Mutating a minibinder against bacterial ribosome-recycling factor

The binder covered a largely helical surface of bacterial ribosome-recycling factor, where a stretch near the N terminus lay beside a much later part of the chain. The surface was rich in aspartate and glutamate, with a few hydrophobic side chains among them. All structures, and all verdicts on whether a mutation helped, hurt or left binding alone, were computed rather than measured.

Target sequence: MNDDLKDILDDCEEQMGKAIESLKRDLSRIRTGRANLAVLDGIRVEYYGSMTPLNQVAALTVADARLITVKPWDKALLTAIEKSIVASDIGLTPNNDGEIIRLPVPPLTGERRKDLAKQVGKIAEEAKVKIRNSRRDANELLKDIEGMSEDDVKRAKDLVQTKTDGFVKKVDDLTAAKEKEIMEV

Starting binder, 64 residues: MSKESMRKFYNRLENFSRPVLMHLMRIVLREKGEEEKLPEYENMTAEELIEEIRKKLKELEEKQ

Predicted complex (target, then binder):
């Protein structure tokens, strides 16, 4: 494989992969009516003078569809964890019983469900735009590789298109899963 | 390779790896008739290459 061709194709796939990771991250921040540990990913707690990720100082469990439990390794952290959760503004009210913290996840209203579905649609479209831009960049760069015949360029563009289709399908699959979670059907 | 395509790259350069930035630098230098100067850029970082490519794309656009 031509070294320039390989570099362009690798870059294209890396960019598309980053679009998927950004999509996953954005979807994980959408709070639905179901318990999901990902809503806690950004929460940090001061532990021995260092801001430490919540999952490193507590066991995080989805106890049922609408309940997350947080059991710290050290009960002395309960108040600090509770404060960090409140400060994170994730929209969940912690219940601290002196042993564990419970985070009930309220069900969605119909109005909120519509709003979240619209957000999911926007996030999906942004990911697809990023994927299509990566395809366009690759196709343009492929035109200028020295030593490639028209047939070689066509085959390379077909490879790029196949990758594009695969990543678009991945967007559709991830989006459909999130939409199903929101709709509770 | 068209100048319109190179203009579209102007805002997307941070998306490319250093090897692809060097490929793009070769294209830009060829468009300016300066392809023999490519070795002058081989030791630049990706960030330095991005700034140089942007500068050269602006120069090409100004010659329309």
């Amino acid at each position: 494989m031509n070294d320039d061709l390989k570099d362009i194709l690798d870059d294209c796939e890396e960019q598309m992969g980053k679009a998927i990771e950004s999509l996953k991250r954005d979807l994980s921040r959408i709070r639905t009516g179901r318990a999901n540990l990902a809503v806690l990913d950004g929460i940090r707690v001061e532990y021995y003078g260092s801001m430490t990720p919540l999952n490193q100082v507590a066991a995080l469990t989805v106890a049922d569809a609408r309940l997350i439990t947080v059991k710290p390794w050290d009960k002395a952290l309960l108040t600090a964890i509770e404060k960090s959760i409140v400060a994170s503004d994730i929209g969940l009210t912690p219940n601290n019983d002196g042993e564990i913290i419970r985070l009930p996840v309220p069900p969605l209203t119909g109005e909120r469900r519509k709003d979240l579905a619209k957000q999911v649609g926007k996030i999906a479209e942004e990911a697809k735009v990023k994927i299509r831009n990566s395809r366009r960049d690759a196709n343009e760069l492929l035109k200028d590789i020295e030593g490639m015949s028209e047939d070689d360029v066509k085959r390379a563009k077909d490879l790029v298109q196949t990758k594009t289709d695969g990543f678009v399908k991945k967007v559709d699959d991830l989006t459909a899963a999130k939409e199903k979670e929101i709709m509770e059907v | 390779m068209s100048k319109e395509s190179m203009r579209k790259f102007y805002n997307r350069l941070e998306n490319f790896s250093r090897p692809v930035l060097m490929h793009l630098m070769r294209i830009v230098l060829r468009e300016k008739g300066e392809e023999e100067k490519l070795p002058e850029y081989e030791n630049m970082t990706a960030e330095e290459l991005i700034e140089e490519i942007r500068k050269k794309l602006k120069e090409l656009e100004e010659k329309q």

Step 1 made S17R and E40Y in the starting binder. Ser17, in the loop between the first two helices, hydrogen bonded to target Asp11 through both backbone and side chain, while Glu40 in helix 3 had no stable contact. The pair was predicted to be deleterious and was dropped. The variant could not be placed reliably on the target. Losing the serine's hydrogen bond may have contributed, but the two mutations were not separated.

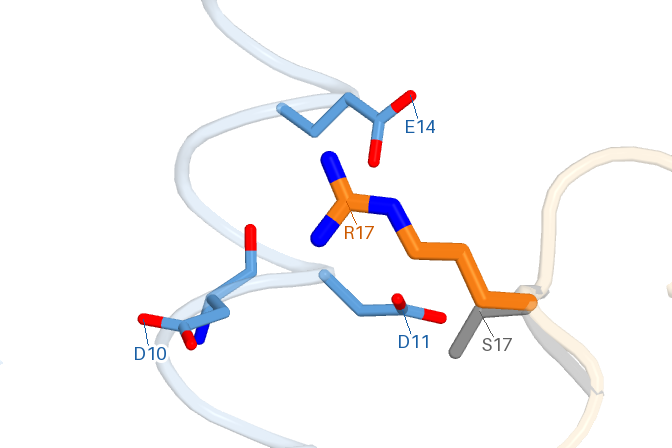
S17R overlaid on the parent's pose near target Asp10, Asp11 and Glu14, with the old side chain gray, the new one orange and target residues blue. These views use one predicted model apiece and draw its polar contacts as dashes; a bond that most other predictions lack is treated as absent in the text.

Step 2 made M6F and K8Y in helix 1, where neither old residue touched the target consistently. The variant scored above the start and became the parent sequence. Phe6 made no lasting contact, but Tyr8 lay against target Arg136, Asp137 and Glu140 and hydrogen bonded to the backbone and side chain of Asp137. Binder Val20 and Leu24 also gained contact with target Leu141, and binder His23 a hydrogen bond to target Asp4. Tyrosine, offering both a broad ring and a hydroxyl, was the likelier source of the gain, though it was not tested alone.

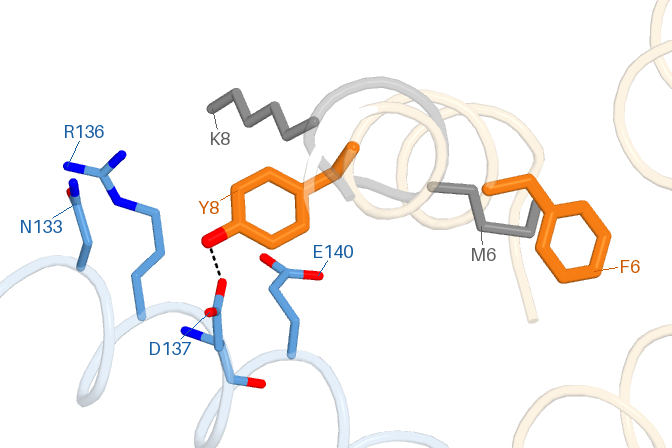
K8Y and M6F, with target Asn133, Arg136, Asp137 and Glu140.

Step 3 combined S5R and R18K. Ser5 in helix 1 hydrogen bonded to target Glu140, and Arg18 in helix 2 had no regular partner. By the model, the variant was more likely to bind, and both mutations were carried forward. Arg5 formed salt bridges with target Glu140 and Asp144 and a hydrogen bond to the Glu140 backbone, while Lys18 stayed out of the interface. Pairing with two carboxylates probably outweighed resting against the positive target Lys143 and losing the contacts between binder Met1 and target Asp144.

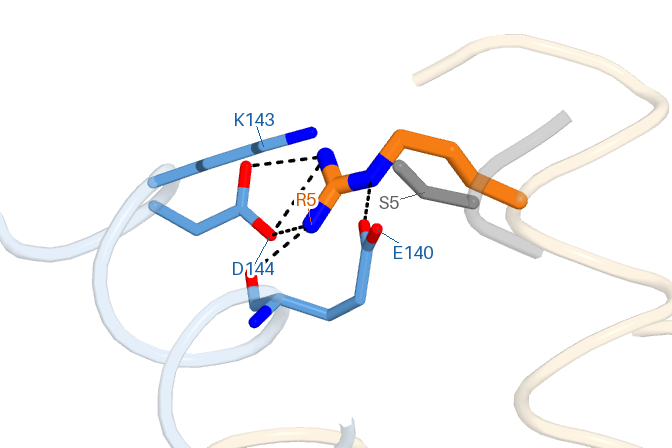
S5R, with target Glu140, Lys143 and Asp144.

Step 4 made R5A alone, replacing the arginine that bridged target Glu140 and Asp144. It scored below the parent sequence, so Arg5 stayed. Alanine only grazed Glu140, and binder Tyr8 lost its hydrogen bond to the backbone of target Asp137. This isolated position 5 and suggested that it needed a long, positive side chain to reach the acids.

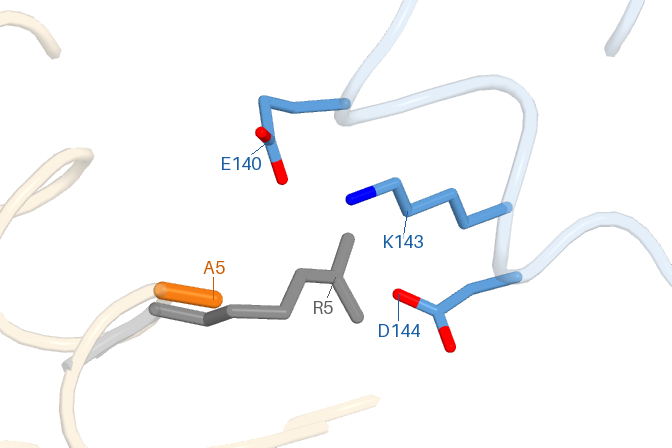
R5A, with target Glu140, Lys143 and Asp144.

Step 5 made T45S at a binder loop position with no persistent target contact. The mutation was predicted to be neutral and was not retained. Ser45 found no partner either, so removing a methyl group here presumably mattered little to the interface.

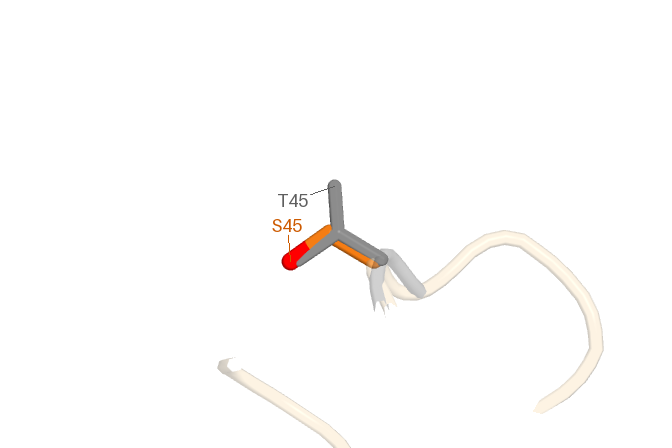
T45S, with no target residue near enough to draw.

Step 6 paired Y8K with H23N. Tyr8 lay across target Arg136, Asp137 and Glu140, while His23 in helix 2 hydrogen bonded to target Asp4 and touched target Ile145. The variant scored far below the parent sequence and was discarded. No dependable binding pose emerged. Removing a ring from each of the two contacting helices may have cost too much packing, but the share of each mutation remained unknown.

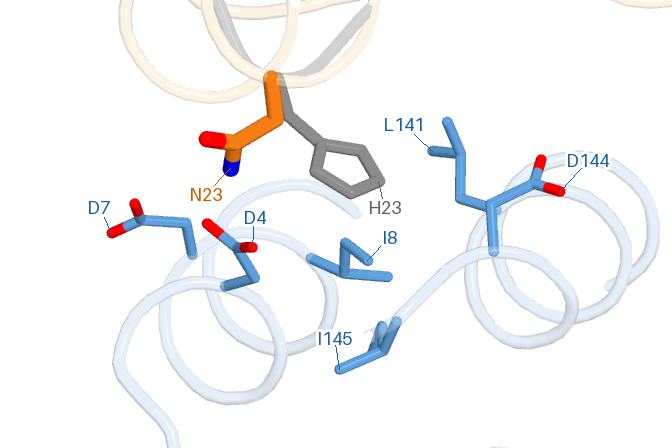
H23N overlaid on the parent's pose, with target Asp4, Asp7, Ile8, Leu141, Asp144 and Ile145.

Step 7 introduced F16Y and V20L. Phe16 in the loop rested on target Asp137 and Leu141, and Val20 in helix 2 on target Asp7, Ile8, Asp11 and Leu141. The model made this variant less likely to bind, and the parent sequence stood. Tyr16 gained a hydrogen bond to Asp137 but left Leu141, and Leu20 lost Asp7. Binder Leu24 also came away from target Leu141. Poorer cover of that hydrophobic side chain may have cost more than the new hydrogen bond returned.

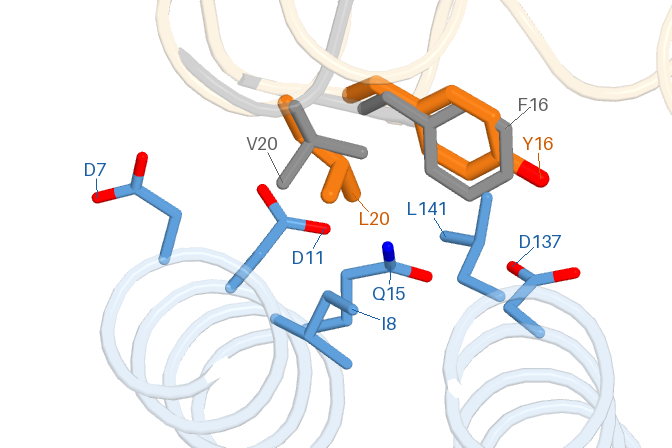
V20L and F16Y, with target Asp7, Ile8, Asp11, Gln15, Asp137 and Leu141.

Step 8 made F9A in helix 1 and L24V in helix 2. Both old residues touched target Leu141, and Phe9 also met target Glu140. The mutations were predicted to be deleterious and were set aside. Ala9 had no stable contact and Val24 scarcely reached Leu141. The shorter side chains probably left the target leucine less buried.

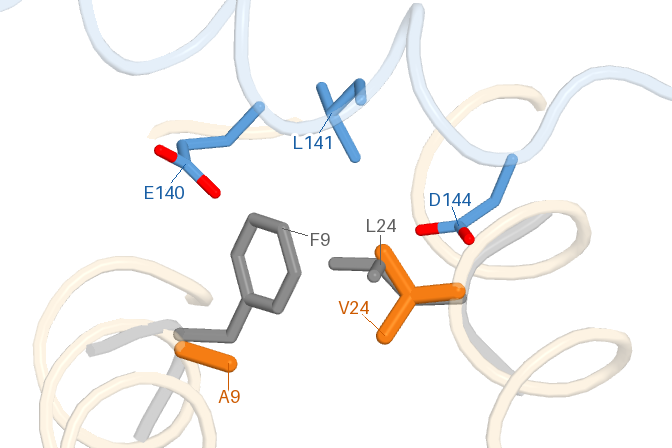
F9A and L24V, with target Glu140, Leu141 and Asp144.

Step 9 tested R26H in helix 2, where Arg26 formed a salt bridge with target Asp4. The variant scored below the parent sequence and was not kept. His26 lost the bridge and only brushed target Glu146. Histidine is shorter than arginine and mostly uncharged at neutral pH, which likely made it a poor partner for the aspartate.

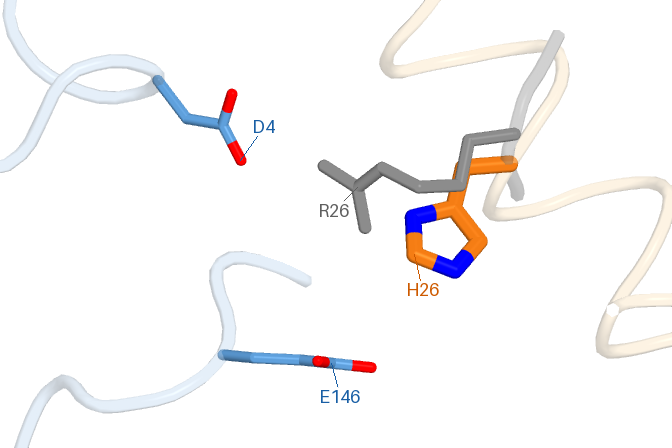
R26H, with target Asp4 and Glu146.

Step 10 combined R12D with S17R. Arg12 in helix 1 formed a salt bridge with target Asp137, and Ser17 hydrogen bonded to target Asp11. Binding was less likely by the model, so neither was adopted. Asp12 paired with target Arg136 but sat close to the negative Asp137. Arg17 kept the backbone bond to Asp11 and reached target Glu14, giving up the serine's side-chain bond. Binder Tyr8 also lost its bond to the target backbone. Repulsion and lost hydrogen bonds plausibly outweighed the new salt bridges.

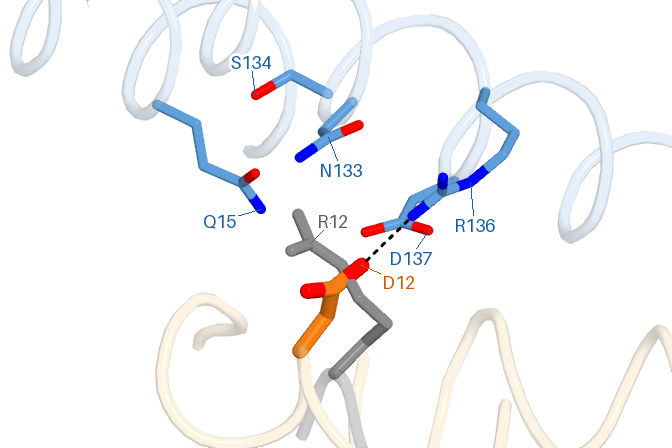
R12D, with target Gln15, Asn133, Ser134, Arg136 and Asp137.

Step 11 made I27M and R30Y in helix 2. Ile27 leaned on target Asp144, and Arg30 formed a salt bridge with Glu146 in a target loop. The pair was predicted to be strongly deleterious and was dropped. The complex was too uncertain to read contacts from. Tyrosine could not supply the arginine's charge, a possible cause, although the flexible methionine may also have contributed.

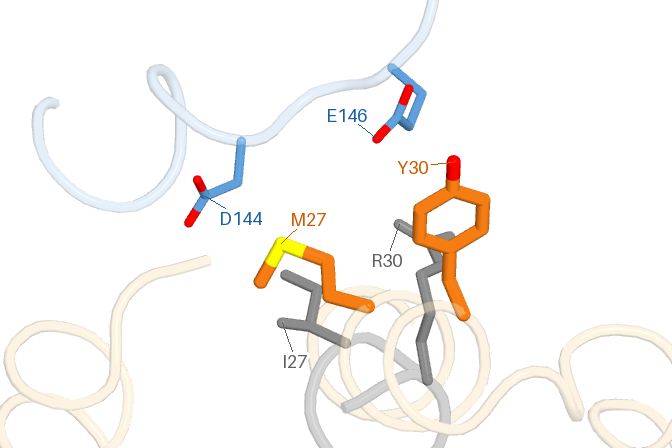
I27M and R30Y, with target Asp144 and Glu146.

Step 12 made H23I alone. His23 hydrogen bonded to target Asp4 and lay against both it and target Ile145. The mutation was predicted to be beneficial and entered the parent sequence. Ile23 packed against target Asp4 and Ile8, without the hydrogen bond. A nonpolar contact with Ile8 apparently suited this position better than the polar ring had, despite the acids nearby.

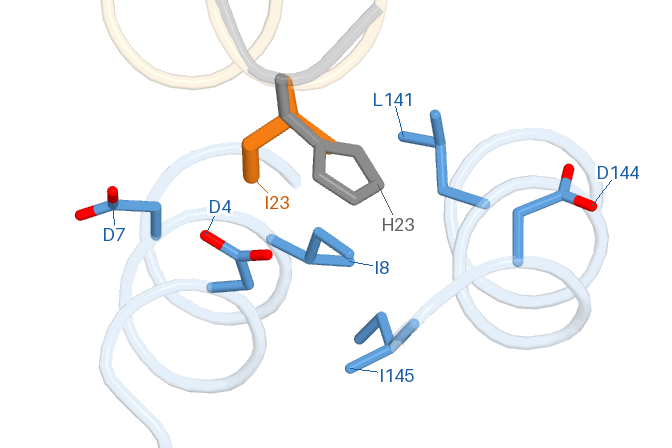
H23I, with target Asp4, Asp7, Ile8, Leu141, Asp144 and Ile145.

Step 13 paired R5L with S17K. Arg5 bridged target Glu140 and Asp144, and Ser17 held target Asp11. By the model, the variant was much less likely to bind, and it was rejected. It had no trustworthy pose. Leucine cannot form salt bridges and lysine lacks serine's short hydroxyl, so polar anchors on both target helices may have been lost together.

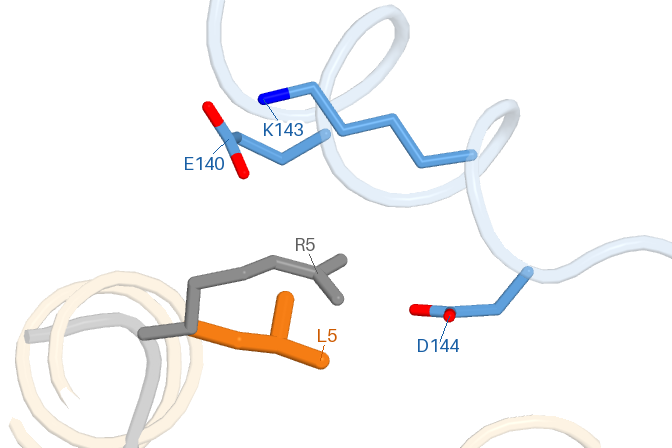
R5L overlaid on the parent's pose, with target Glu140, Lys143 and Asp144.

Step 14 introduced I23K and R26K. Ile23 touched target Asp4 and Ile8, and binder Arg26 paired with the same aspartate. The variant scored below the parent sequence, which was retained. Lys23 formed salt bridges with target Asp4 and Asp7 but left Ile8, while Lys26 lost Asp4 and only skimmed target Glu146. Binder Val20 also lost contact with target Asp7. The new charge pairs seemingly did not repay the lost packing and arginine bridge.

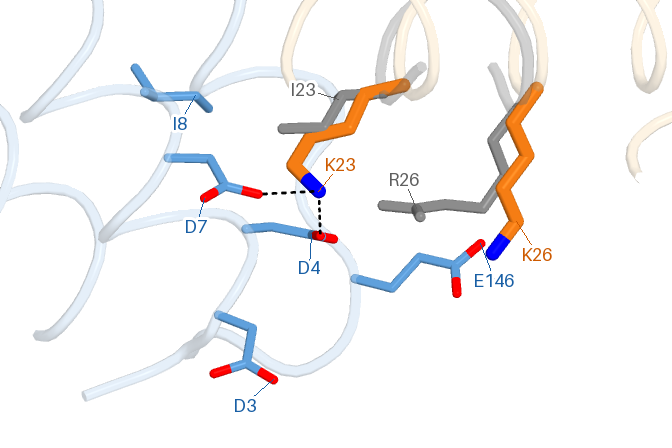
I23K and R26K, with target Asp3, Asp4, Asp7, Ile8 and Glu146.

Step 15 made R5K and Y8T. Arg5 engaged target Glu140, Lys143 and Asp144, and Tyr8 covered target Arg136, Asp137 and Glu140. Together the mutations were predicted to be highly deleterious, and neither was kept. Lys5 retained only the salt bridge to Asp144, and Thr8 made no consistent contact. Keeping a charge and a hydroxyl was apparently not enough without arginine's branched hydrogen-bonding group and tyrosine's reach, though their separate weights were unresolved.

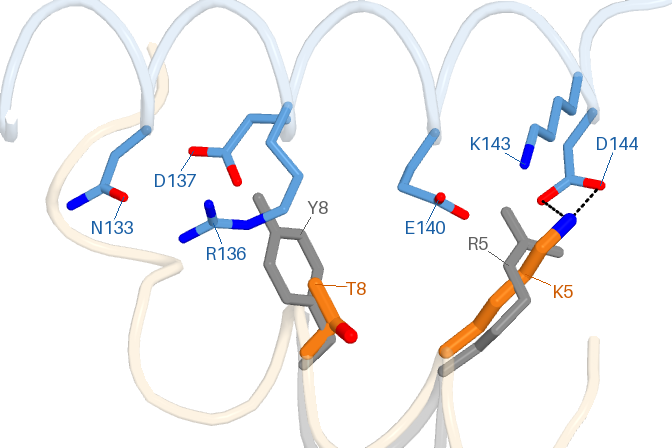
R5K and Y8T, with target Asn133, Arg136, Asp137, Glu140, Lys143 and Asp144.

Step 16 combined F16K with R26H. Phe16 sat against target Asp137 and Leu141, and Arg26 paired with target Asp4. The variant scored far below the parent sequence and was discarded. The model gave no reliable placement for it. R26H alone had cost less on an earlier parent, which suggested that exchanging the ring beside Leu141 for a charge added to the damage.

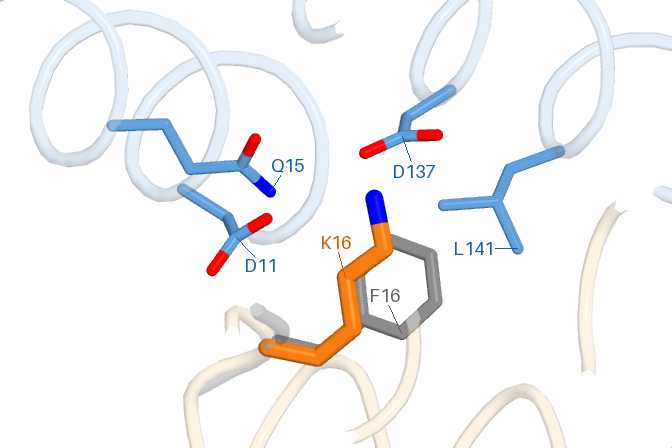
F16K overlaid on the parent's pose, with target Asp11, Gln15, Asp137 and Leu141.

The best design was the one from step 12, carrying S5R, M6F, K8Y, R18K and H23I. It scored far above the starting binder, and its interface was predicted with confidence.

Final sequence: MSKERFRYFYNRLENFSKPVLMILMRIVLREKGEEEKLPEYENMTAEELIEEIRKKLKELEEKQ

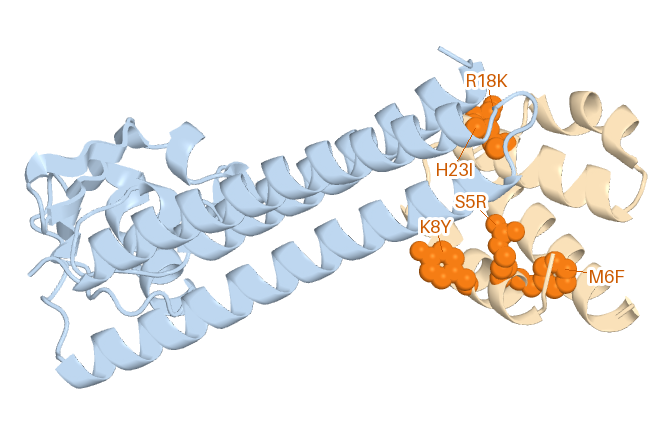
The whole final complex, with the target pale blue, the binder pale orange and side chains that differ from the start as orange spheres.

Overall, the predictions favored a binder that paired with the target's acids while covering the hydrophobic residues among them. On binder helix 1, that meant Arg5 for target Glu140 and Asp144, and Tyr8 and Arg12 for target Asp137. In the loop it meant the small hydroxyl of Ser17 for target Asp11, and on helix 2, Arg26 and Arg30 for target Asp4 and Glu146 respectively. Nonpolar side chains were favored at binder Phe9, Phe16 and Val20 around target Leu141, and at binder Ile23 against target Ile8. The evidence was cleanest for positions 5, 23 and 26, which were mutated singly, while the rest came from pairs. The predictions argued against shortening the interface arginines or Tyr8, putting a long basic residue at position 17, placing an acid beside target Asp137, or trading hydrophobic cover for an extra hydrogen bond or salt bridge.